# Substitutions in an antibody Fv modelled against an Ignavibacteria acyl-CoA thioesterase

Target acyl-CoA thioesterase (residues unprefixed): MDTELTSLTPFEMIIPVEQEHIDQLNHVGNLIYVKWIQEAAINHWMTCAEPHLTETIAFVIARHEIDYKYSAKLGDTVVVKTWVGKTRKHLFERYTTIYRQSDSRVFVEALSLWCPIDIKTLSPMRPTEELISNWSVE

Starting Fv (heavy chain H: and light chain L:, each numbered sequentially): VH: QVQLQQPGAELVKPGASVKLSCKASGYPFFGFIFNWVKQRPGQGLEWIGNIDPLYDILHYNEKFKNKATLTVDTSSSTAYMQLSSLTSDDSAVYYCANGSIPFKYWGQGTLVTVSA VL: DIVMTQAAPSVPVTPGESVSISCRSSKSLLNSAGINVLYWFLQRPGQSPQLLIYRASNRASGVPDRFSGSGSGTAFTLRISRVEAEDVGVYYCLQSFDLRLTFGAGTKLELK

Backbone model:
Amino acid sequence: MDTELTSLTPFEMIIPVEQEHIDQLNHVGNLIYVKWIQEAAINHWMTCAEPHLTETIAFVIARHEIDYKYSAKLGDTVVVKTWVGKTRKHLFERYTTIYRQSDSRVFVEALSLWCPIDIKTLSPMRPTEELISNWSVE
Amino acid sequence: QVQLQQPGAELVKPGASVKLSCKASGYPFFGFIFNWVKQRPGQGLEWIGNIDPLYDILHYNEKFKNKATLTVDTSSSTAYMQLSSLTSDDSAVYYCANGSIPFKYWGQGTLVTVSA
Amino acid sequence: DIVMTQAAPSVPVTPGESVSISCRSSKSLLNSAGINVLYWFLQRPGQSPQLLIYRASNRASGVPDRFSGSGSGTAFTLRISRVEAEDVGVYYCLQSFDLRLTFGAGTKLELK
Repeated sequence: MDTELTSLTPFEMIIPVEQEHIDQLNHVGNLIYVKWIQEAAINHWMTCAEPHLTETIAFVIARHEIDYKYSAKLGDTVVVKTWVGKTRKHLFERYTTIYRQSDSRVFVEALSLWCPIDIKTLSPMRPTEELISNWSVE
Repeated sequence: QVQLQQPGAELVKPGASVKLSCKASGYPFFGFIFNWVKQRPGQGLEWIGNIDPLYDILHYNEKFKNKATLTVDTSSSTAYMQLSSLTSDDSAVYYCANGSIPFKYWGQGTLVTVSA
Repeated sequence: DIVMTQAAPSVPVTPGESVSISCRSSKSLLNSAGINVLYWFLQRPGQSPQLLIYRASNRASGVPDRFSGSGSGTAFTLRISRVEAEDVGVYYCLQSFDLRLTFGAGTKLELK
């Protein structure tokens, strides 16, 4: 793996758990984890992709597979760590782990499948060789 | 070639609301996150919040979460910010900004004057 | 929220001189991918802000090469070589590392 490519380096967001994240059971709500998974992926793309790619290509979610392992609570600080996987035809795999910063307790593990679209037409597009080589491990 | 068109001024009464527009042209609307920025006369820049029209994701500066409401109308390529319960502290220039490099493109700003 | 500090509220300069403007953050802006998510802007009198530098060190399109950005982590510098009259205005730094963005208070560049 070429560690010089910033797009292939795992990307992290650090998020303090605040009251707005908490559901009626006094834990982070399940939909909040989905929001964090998506925000981490989008931030990775928007921060690390070359401008000519982000100007013409966006990704939309096709599938999330999420394992909820443990509950985060008010006062926790979570790390949302995300990285790219393989391609499946036109879909791009992305893995995400959400864990507590203080002790590495894993809250969530996820696999997401993202579909590239042409921003002008809003239609699915065939991945280019540049997109696959920079945003997929295979 | 991207342009963000904002009305030049709005005169409003205390307690009222105003809806500020930011019309984007020069393509592509869904590729841009819209940021809103406040600047009081003689003061610095203050980030209000942003809206991503593709993913329907919103973020607000905590200071403005009960003051500003961000929306988009994709059919007209226009981003909106509604300011509610206006006071003299809300008198300022309000900018919209976007781009694939964030804040690459700026509107000319709308001067909001809140006066009795 | 991340606090952005521009310690100098103003900097006097003579045209032709070089100047440096500092910006510090309360947290590291270096993300896990090795990118410093910091931006520099110039607001000339009566105008909208203009992006000068993105990701700490990359000049935006159309920005003269006398503008350069440097720094990493919590300390960043905008350098302007051979200052011109058109460079007068207020310079702001902005962090976009966090989901809630914050500007520095600004540094006014004044001709003397």

All structures and judgements of binding below came from computation, and none was measured.

## Step 1: L:serine 32 to threonine

Changing L:serine 32 to threonine in CDR-L1 left the ranking essentially unchanged. Both residues hydrogen-bonded to the backbone of Pro10 and Glu12. Threonine gave up packing against Phe11, while neighbouring L:Ala33 gained contact with Thr6. Serine was retained.

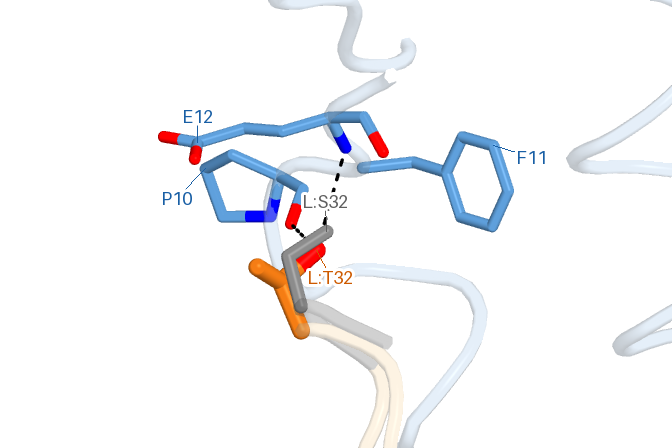
L:serine 32 (gray) to threonine (orange), with the target's Pro10, Phe11 and Glu12 in blue. These views use one predicted model apiece and draw its polar contacts as dashes; the description keeps to bonds found in a majority of the models.

## Step 2: L:serine 32 to glycine

The substitution of L:serine 32 to glycine ranked far worse than the start. No reliable complex was predicted. Glycine lacks the hydroxyl that serine and threonine can offer the backbone of Pro10 and Glu12, and it may also have loosened the loop.

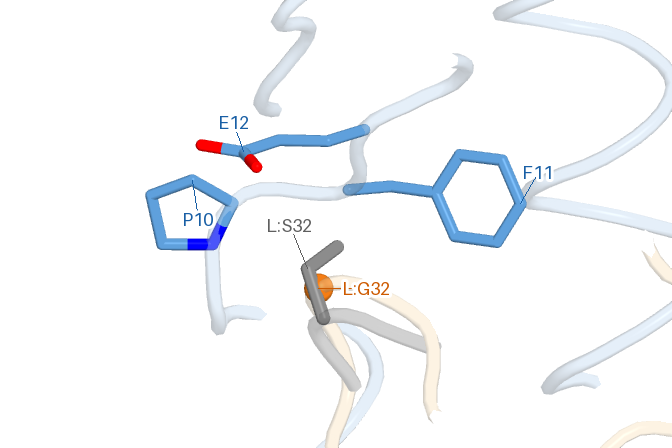
L:serine 32 to glycine, beside Pro10, Phe11 and Glu12.

## Step 3: H:isoleucine 101 to methionine

With H:isoleucine 101 changed to methionine in CDR-H3, predicted affinity held roughly level. Either hydrophobic side chain lay against Pro51. Elsewhere, H:Lys104 gained a salt bridge to Glu55, L:Val37 met Thr47 and L:Tyr54 met Pro51, while L:Ser32 left Phe11. These shifts brought no net advantage, and isoleucine stayed.

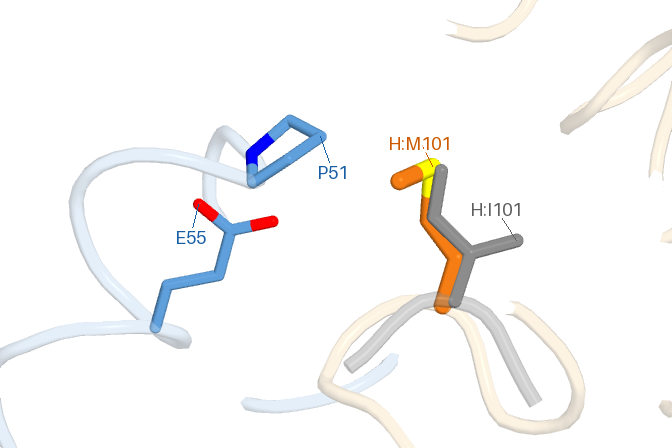
H:isoleucine 101 to methionine, with Pro51 and Glu55.

## Step 4: L:alanine 33 to proline

Converting L:alanine 33 to proline in CDR-L1 scored above the start and gave a new running best. Alanine had only grazed the target, whereas proline packed against Thr6, Thr9, Phe11 and Cys48. Its ring probably filled this largely nonpolar recess and stiffened the loop. The gain came despite the loss of the H:Ser100 hydrogen bond to Glu55 and of L:Ser32 packing against Phe11.

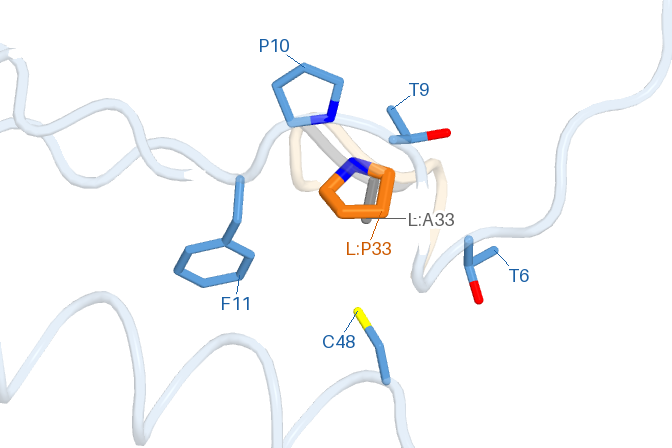
L:alanine 33 to proline, among Thr6, Thr9, Pro10, Phe11 and Cys48.

## Step 5: L:proline 33 to serine

Predicted affinity fell sharply on changing L:proline 33 to serine. The model no longer placed the Fv with confidence. Since alanine had been tolerated, losing the ring seems an incomplete explanation; a polar hydroxyl may also have been unwelcome beside Phe11 and Cys48.

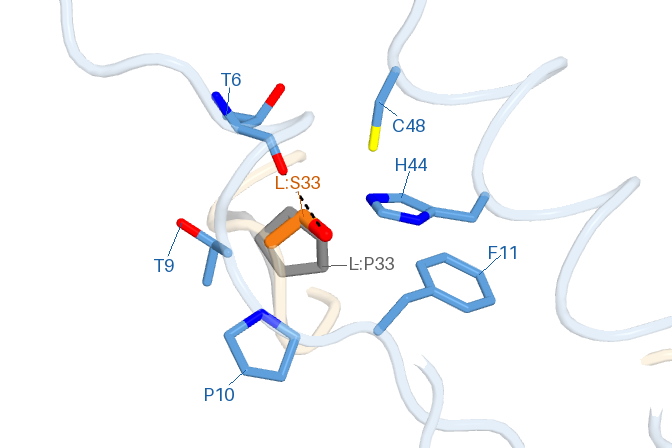
L:proline 33 to serine, with Thr6, Thr9, Pro10, Phe11, His44 and Cys48.

## Step 6: H:tyrosine 55 to aspartate, H:serine 100 to histidine and L:serine 32 to lysine

Together, H:tyrosine 55 to aspartate, H:serine 100 to histidine and L:serine 32 to lysine scored far below the running best. The binding arrangement became uncertain. Previously, H:Tyr55 in CDR-H2 had packed against Ile42 and Trp114 and hydrogen-bonded to the Phe59 backbone, H:Ser100 had rested against Thr54 and Glu55, and L:Ser32 had held its backbone bonds. A charge in the hydrophobic site or crowding at either serine could have been responsible, but the effects were inseparable.

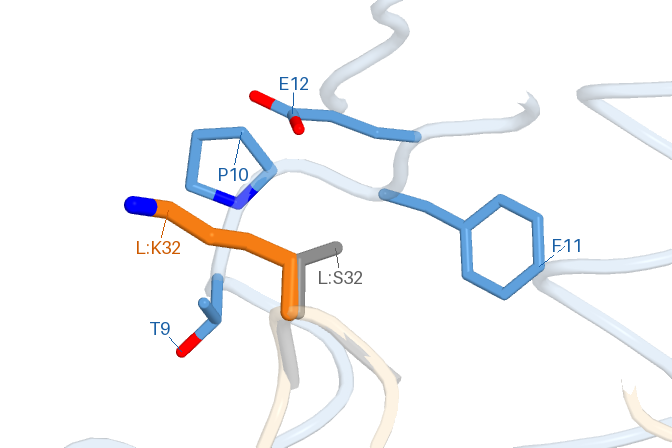
L:serine 32 to lysine, with the variant overlaid on the earlier design's pose near Thr9, Pro10, Phe11 and Glu12.

## Step 7: H:proline 28 to threonine

In CDR-H1, H:proline 28 to threonine ranked about level with the running best. Proline had touched Ile119 and Lys120, and threonine kept only Ile119, suggesting that the Lys120 contact mattered little. Proline remained in place.

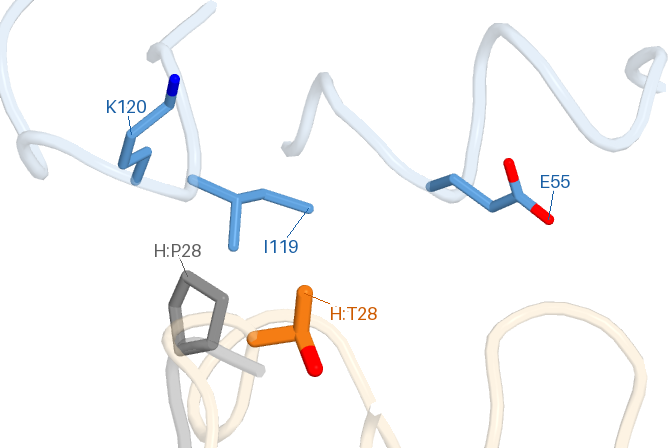
H:proline 28 to threonine, near Glu55, Ile119 and Lys120.

## Step 8: L:serine 32 to phenylalanine, L:tyrosine 54 to arginine and L:arginine 100 to leucine

The combination of L:serine 32 to phenylalanine, L:tyrosine 54 to arginine and L:arginine 100 to leucine ranked far worse. No dependable pose emerged. The substitutions removed the hydroxyl facing Pro10 and Glu12, charged a framework position that had brushed Pro51, and eliminated the CDR-L3 partner in a salt bridge with Glu18. None could be blamed individually.

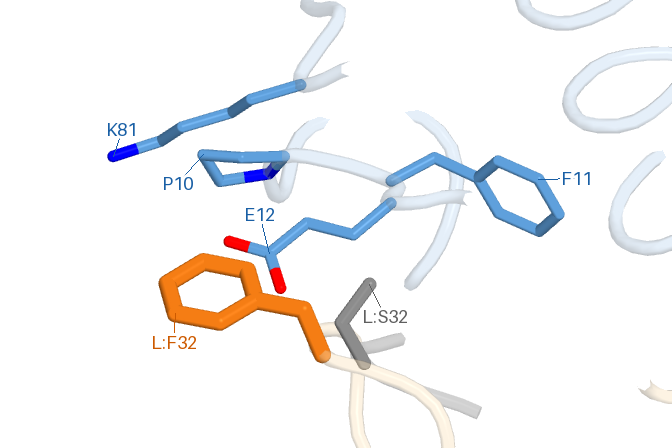
L:serine 32 to phenylalanine, with Pro10, Phe11, Glu12 and Lys81.

## Step 9: L:serine 32 to threonine, beside L:Pro33

When L:serine 32 to threonine was repeated next to L:Pro33, predicted affinity rose, and the variant became the running best. Threonine preserved the backbone hydrogen bonds and the packing against Glu12, while L:Val37 gained contact with Thr47. Serine had already lost Phe11 in this background, so threonine may have had less to sacrifice than in step 1. A neutral substitution could thus become useful once its neighbour changed.

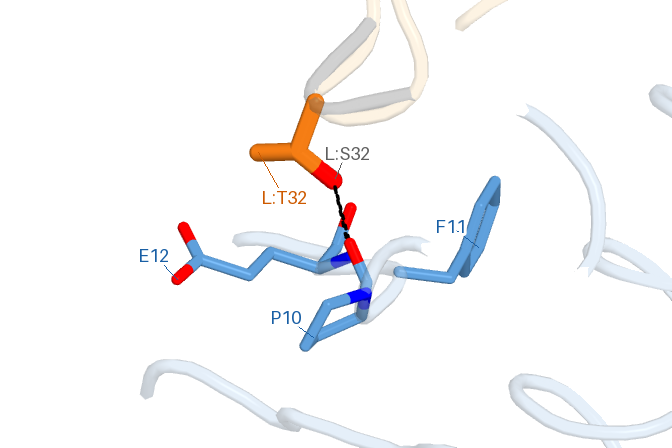
L:serine 32 to threonine, facing Pro10, Phe11 and Glu12.

## Step 10: H:isoleucine 57 to phenylalanine

The CDR-H2 substitution of H:isoleucine 57 to phenylalanine ranked better and was carried forward. Isoleucine had reached only Glu39, whereas phenylalanine also covered Gln38 and Ile42. The broad ring probably suited this helical face by burying Ile42 along with the aliphatic parts of the polar side chains.

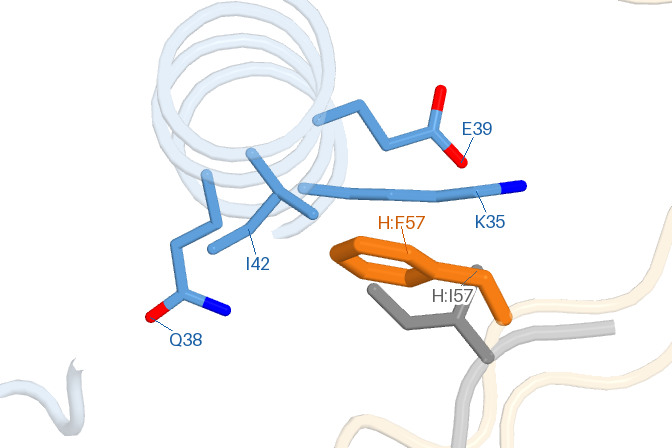
H:isoleucine 57 to phenylalanine, against Lys35, Gln38, Glu39 and Ile42.

## Step 11: L:isoleucine 35 to leucine

Exchanging L:isoleucine 35 to leucine in CDR-L1 scored below the running best. Both isomers packed against Thr6, Thr47 and Cys48. However, L:Val37 lost Thr47 and L:Arg55 lost its hydrogen bond to the Met46 backbone, although H:Phe57 gained Lys35. Moving the branch point away from the β-carbon may have unsettled the neighbouring residues.

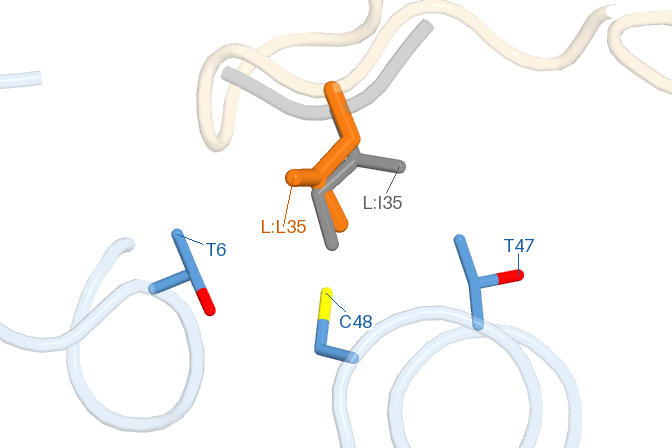
L:isoleucine 35 to leucine, with Thr6, Thr47 and Cys48.

## Step 12: H:proline 28 to tryptophan

Predicted affinity fell with H:proline 28 to tryptophan. The indole lay against Leu122 instead of Ile119 and Lys120, and H:Tyr27 lost a hydrogen bond to the Glu55 backbone. Given that threonine had been tolerated, bulk was a likelier cause than the absence of proline.

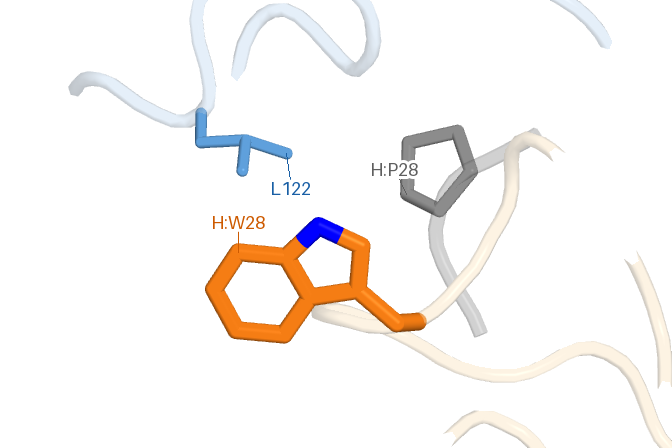
H:proline 28 to tryptophan near Leu122, with the previous binder overlaid on the new pose.

## Step 13: L:isoleucine 35 to tyrosine

The substitution of L:isoleucine 35 to tyrosine ranked far worse. Tyrosine kept Thr6 and Cys48 and added a hydrogen bond to Thr6, but no longer packed against Thr47. Packing was also lost between L:Val37 and Thr47, L:Tyr54 and Pro51, and H:Phe57 and Ile42. The ring was probably too large, shifting both chains at a cost the new bond could not repay.

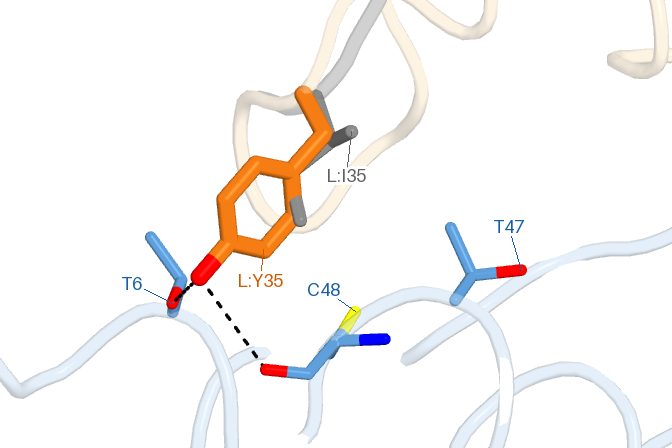
L:isoleucine 35 to tyrosine, beside Thr6, Thr47 and Cys48.

## Step 14: L:isoleucine 35 to glutamine

Changing L:isoleucine 35 to glutamine sent predicted affinity steeply down. Glutamine retained Thr6 and Cys48, but neither it nor L:Val37 packed against Thr47. Although H:Phe57 gained Lys35, L:Arg55 lost its bonds to the backbone of Met46 and Ala49. A flexible, polar side chain apparently supported this cluster poorly.

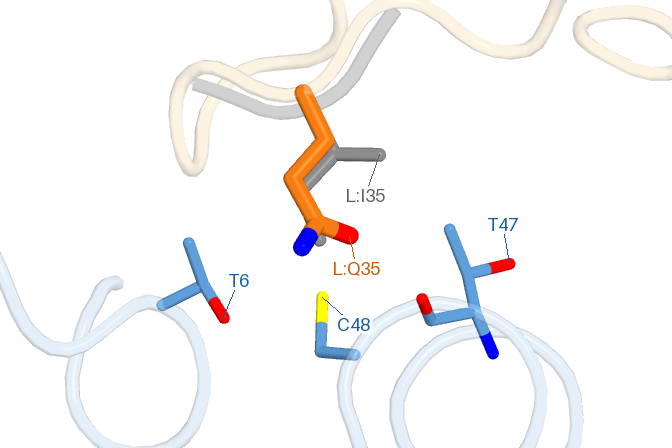
L:isoleucine 35 to glutamine, near Thr6, Thr47 and Cys48.

## Step 15: L:arginine 55 to glutamine

In CDR-L2, L:arginine 55 to glutamine scored far below the running best. The prediction gave no trustworthy placement. Arginine had hydrogen-bonded to the backbone of Met46, Thr47 and Ala49 while packing against Thr47 and Cys48. Its guanidinium probably capped the exposed carbonyls at the end of this helix, which the shorter, neutral glutamine could not match.

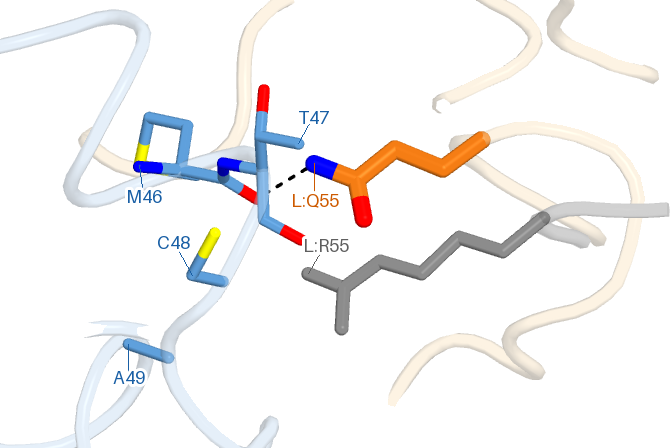
L:arginine 55 to glutamine, with Met46, Thr47, Cys48 and Ala49.

## Step 16: H:glycine 31 to phenylalanine, H:lysine 104 to arginine and L:isoleucine 35 to valine

Made together, H:glycine 31 to phenylalanine, H:lysine 104 to arginine and L:isoleucine 35 to valine ranked better and were kept. In CDR-H1, glycine had scarcely reached Ile119, whereas phenylalanine packed against Ala58, Ile119 and Leu122, and adjacent H:Phe32 gained Met46. In CDR-H3, lysine's salt bridge to Glu55 gave way to an arginine without stable contact. Valine kept the β-branch but only skimmed isoleucine's partners, Thr6, Thr47 and Cys48.

H:Tyr27 also lost its bond to Glu55, H:Pro28 left Lys120 and L:Val37 left Thr47, so these contacts were not essential. The added hydrophobic burial plausibly outweighed the losses, but no variant isolated it.

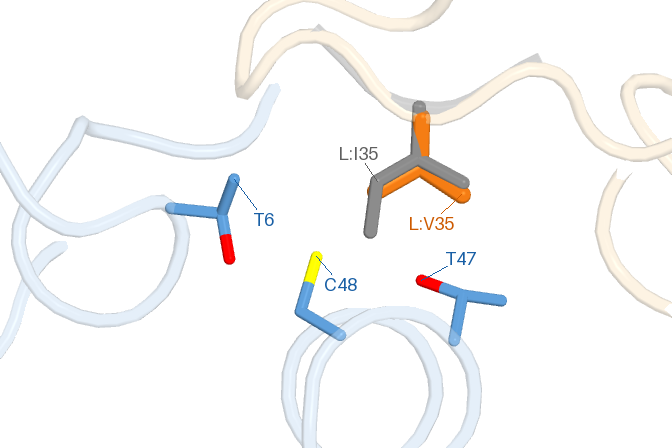
L:isoleucine 35 to valine, with Thr6, Thr47 and Cys48.

## The final design

The best design ranked far better than the start and had a confidently predicted interface. It carried the substitutions from steps 4, 9, 10 and 16.

Final Fv: VH: QVQLQQPGAELVKPGASVKLSCKASGYPFFFFIFNWVKQRPGQGLEWIGNIDPLYDFLHYNEKFKNKATLTVDTSSSTAYMQLSSLTSDDSAVYYCANGSIPFRYWGQGTLVTVSA VL: DIVMTQAAPSVPVTPGESVSISCRSSKSLLNTPGVNVLYWFLQRPGQSPQLLIYRASNRASGVPDRFSGSGSGTAFTLRISRVEAEDVGVYYCLQSFDLRLTFGAGTKLELK

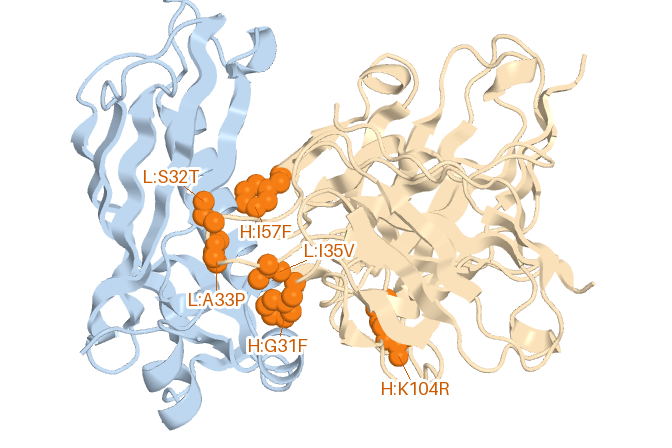
The final complex, with the target pale blue, the binder pale orange and side chains differing from the start as orange spheres.

## What the predictions favored

On the light chain, the predictions favored a small hydroxyl residue at L:32 for the backbone of Pro10 and Glu12, proline at L:33 against Thr6, Phe11 and Cys48, and arginine at L:55 for the helix end at Met46 to Ala49. L:35 appeared to need a compact, β-branched hydrophobic residue.

On the heavy chain, they favored phenylalanine at H:57 over Gln38, Glu39 and Ile42, while H:101 accepted isoleucine or methionine against Pro51. H:Phe31 against Ala58, Ile119 and Leu122, H:Tyr55 against Ile42 and Trp114, and L:Arg100 paired with Glu18 also carried the modelled interface, though none was tested alone.

The predictions disfavored glycine at L:32, serine at L:33, glutamine at L:55, tryptophan at H:28, and leucine, tyrosine or glutamine at L:35.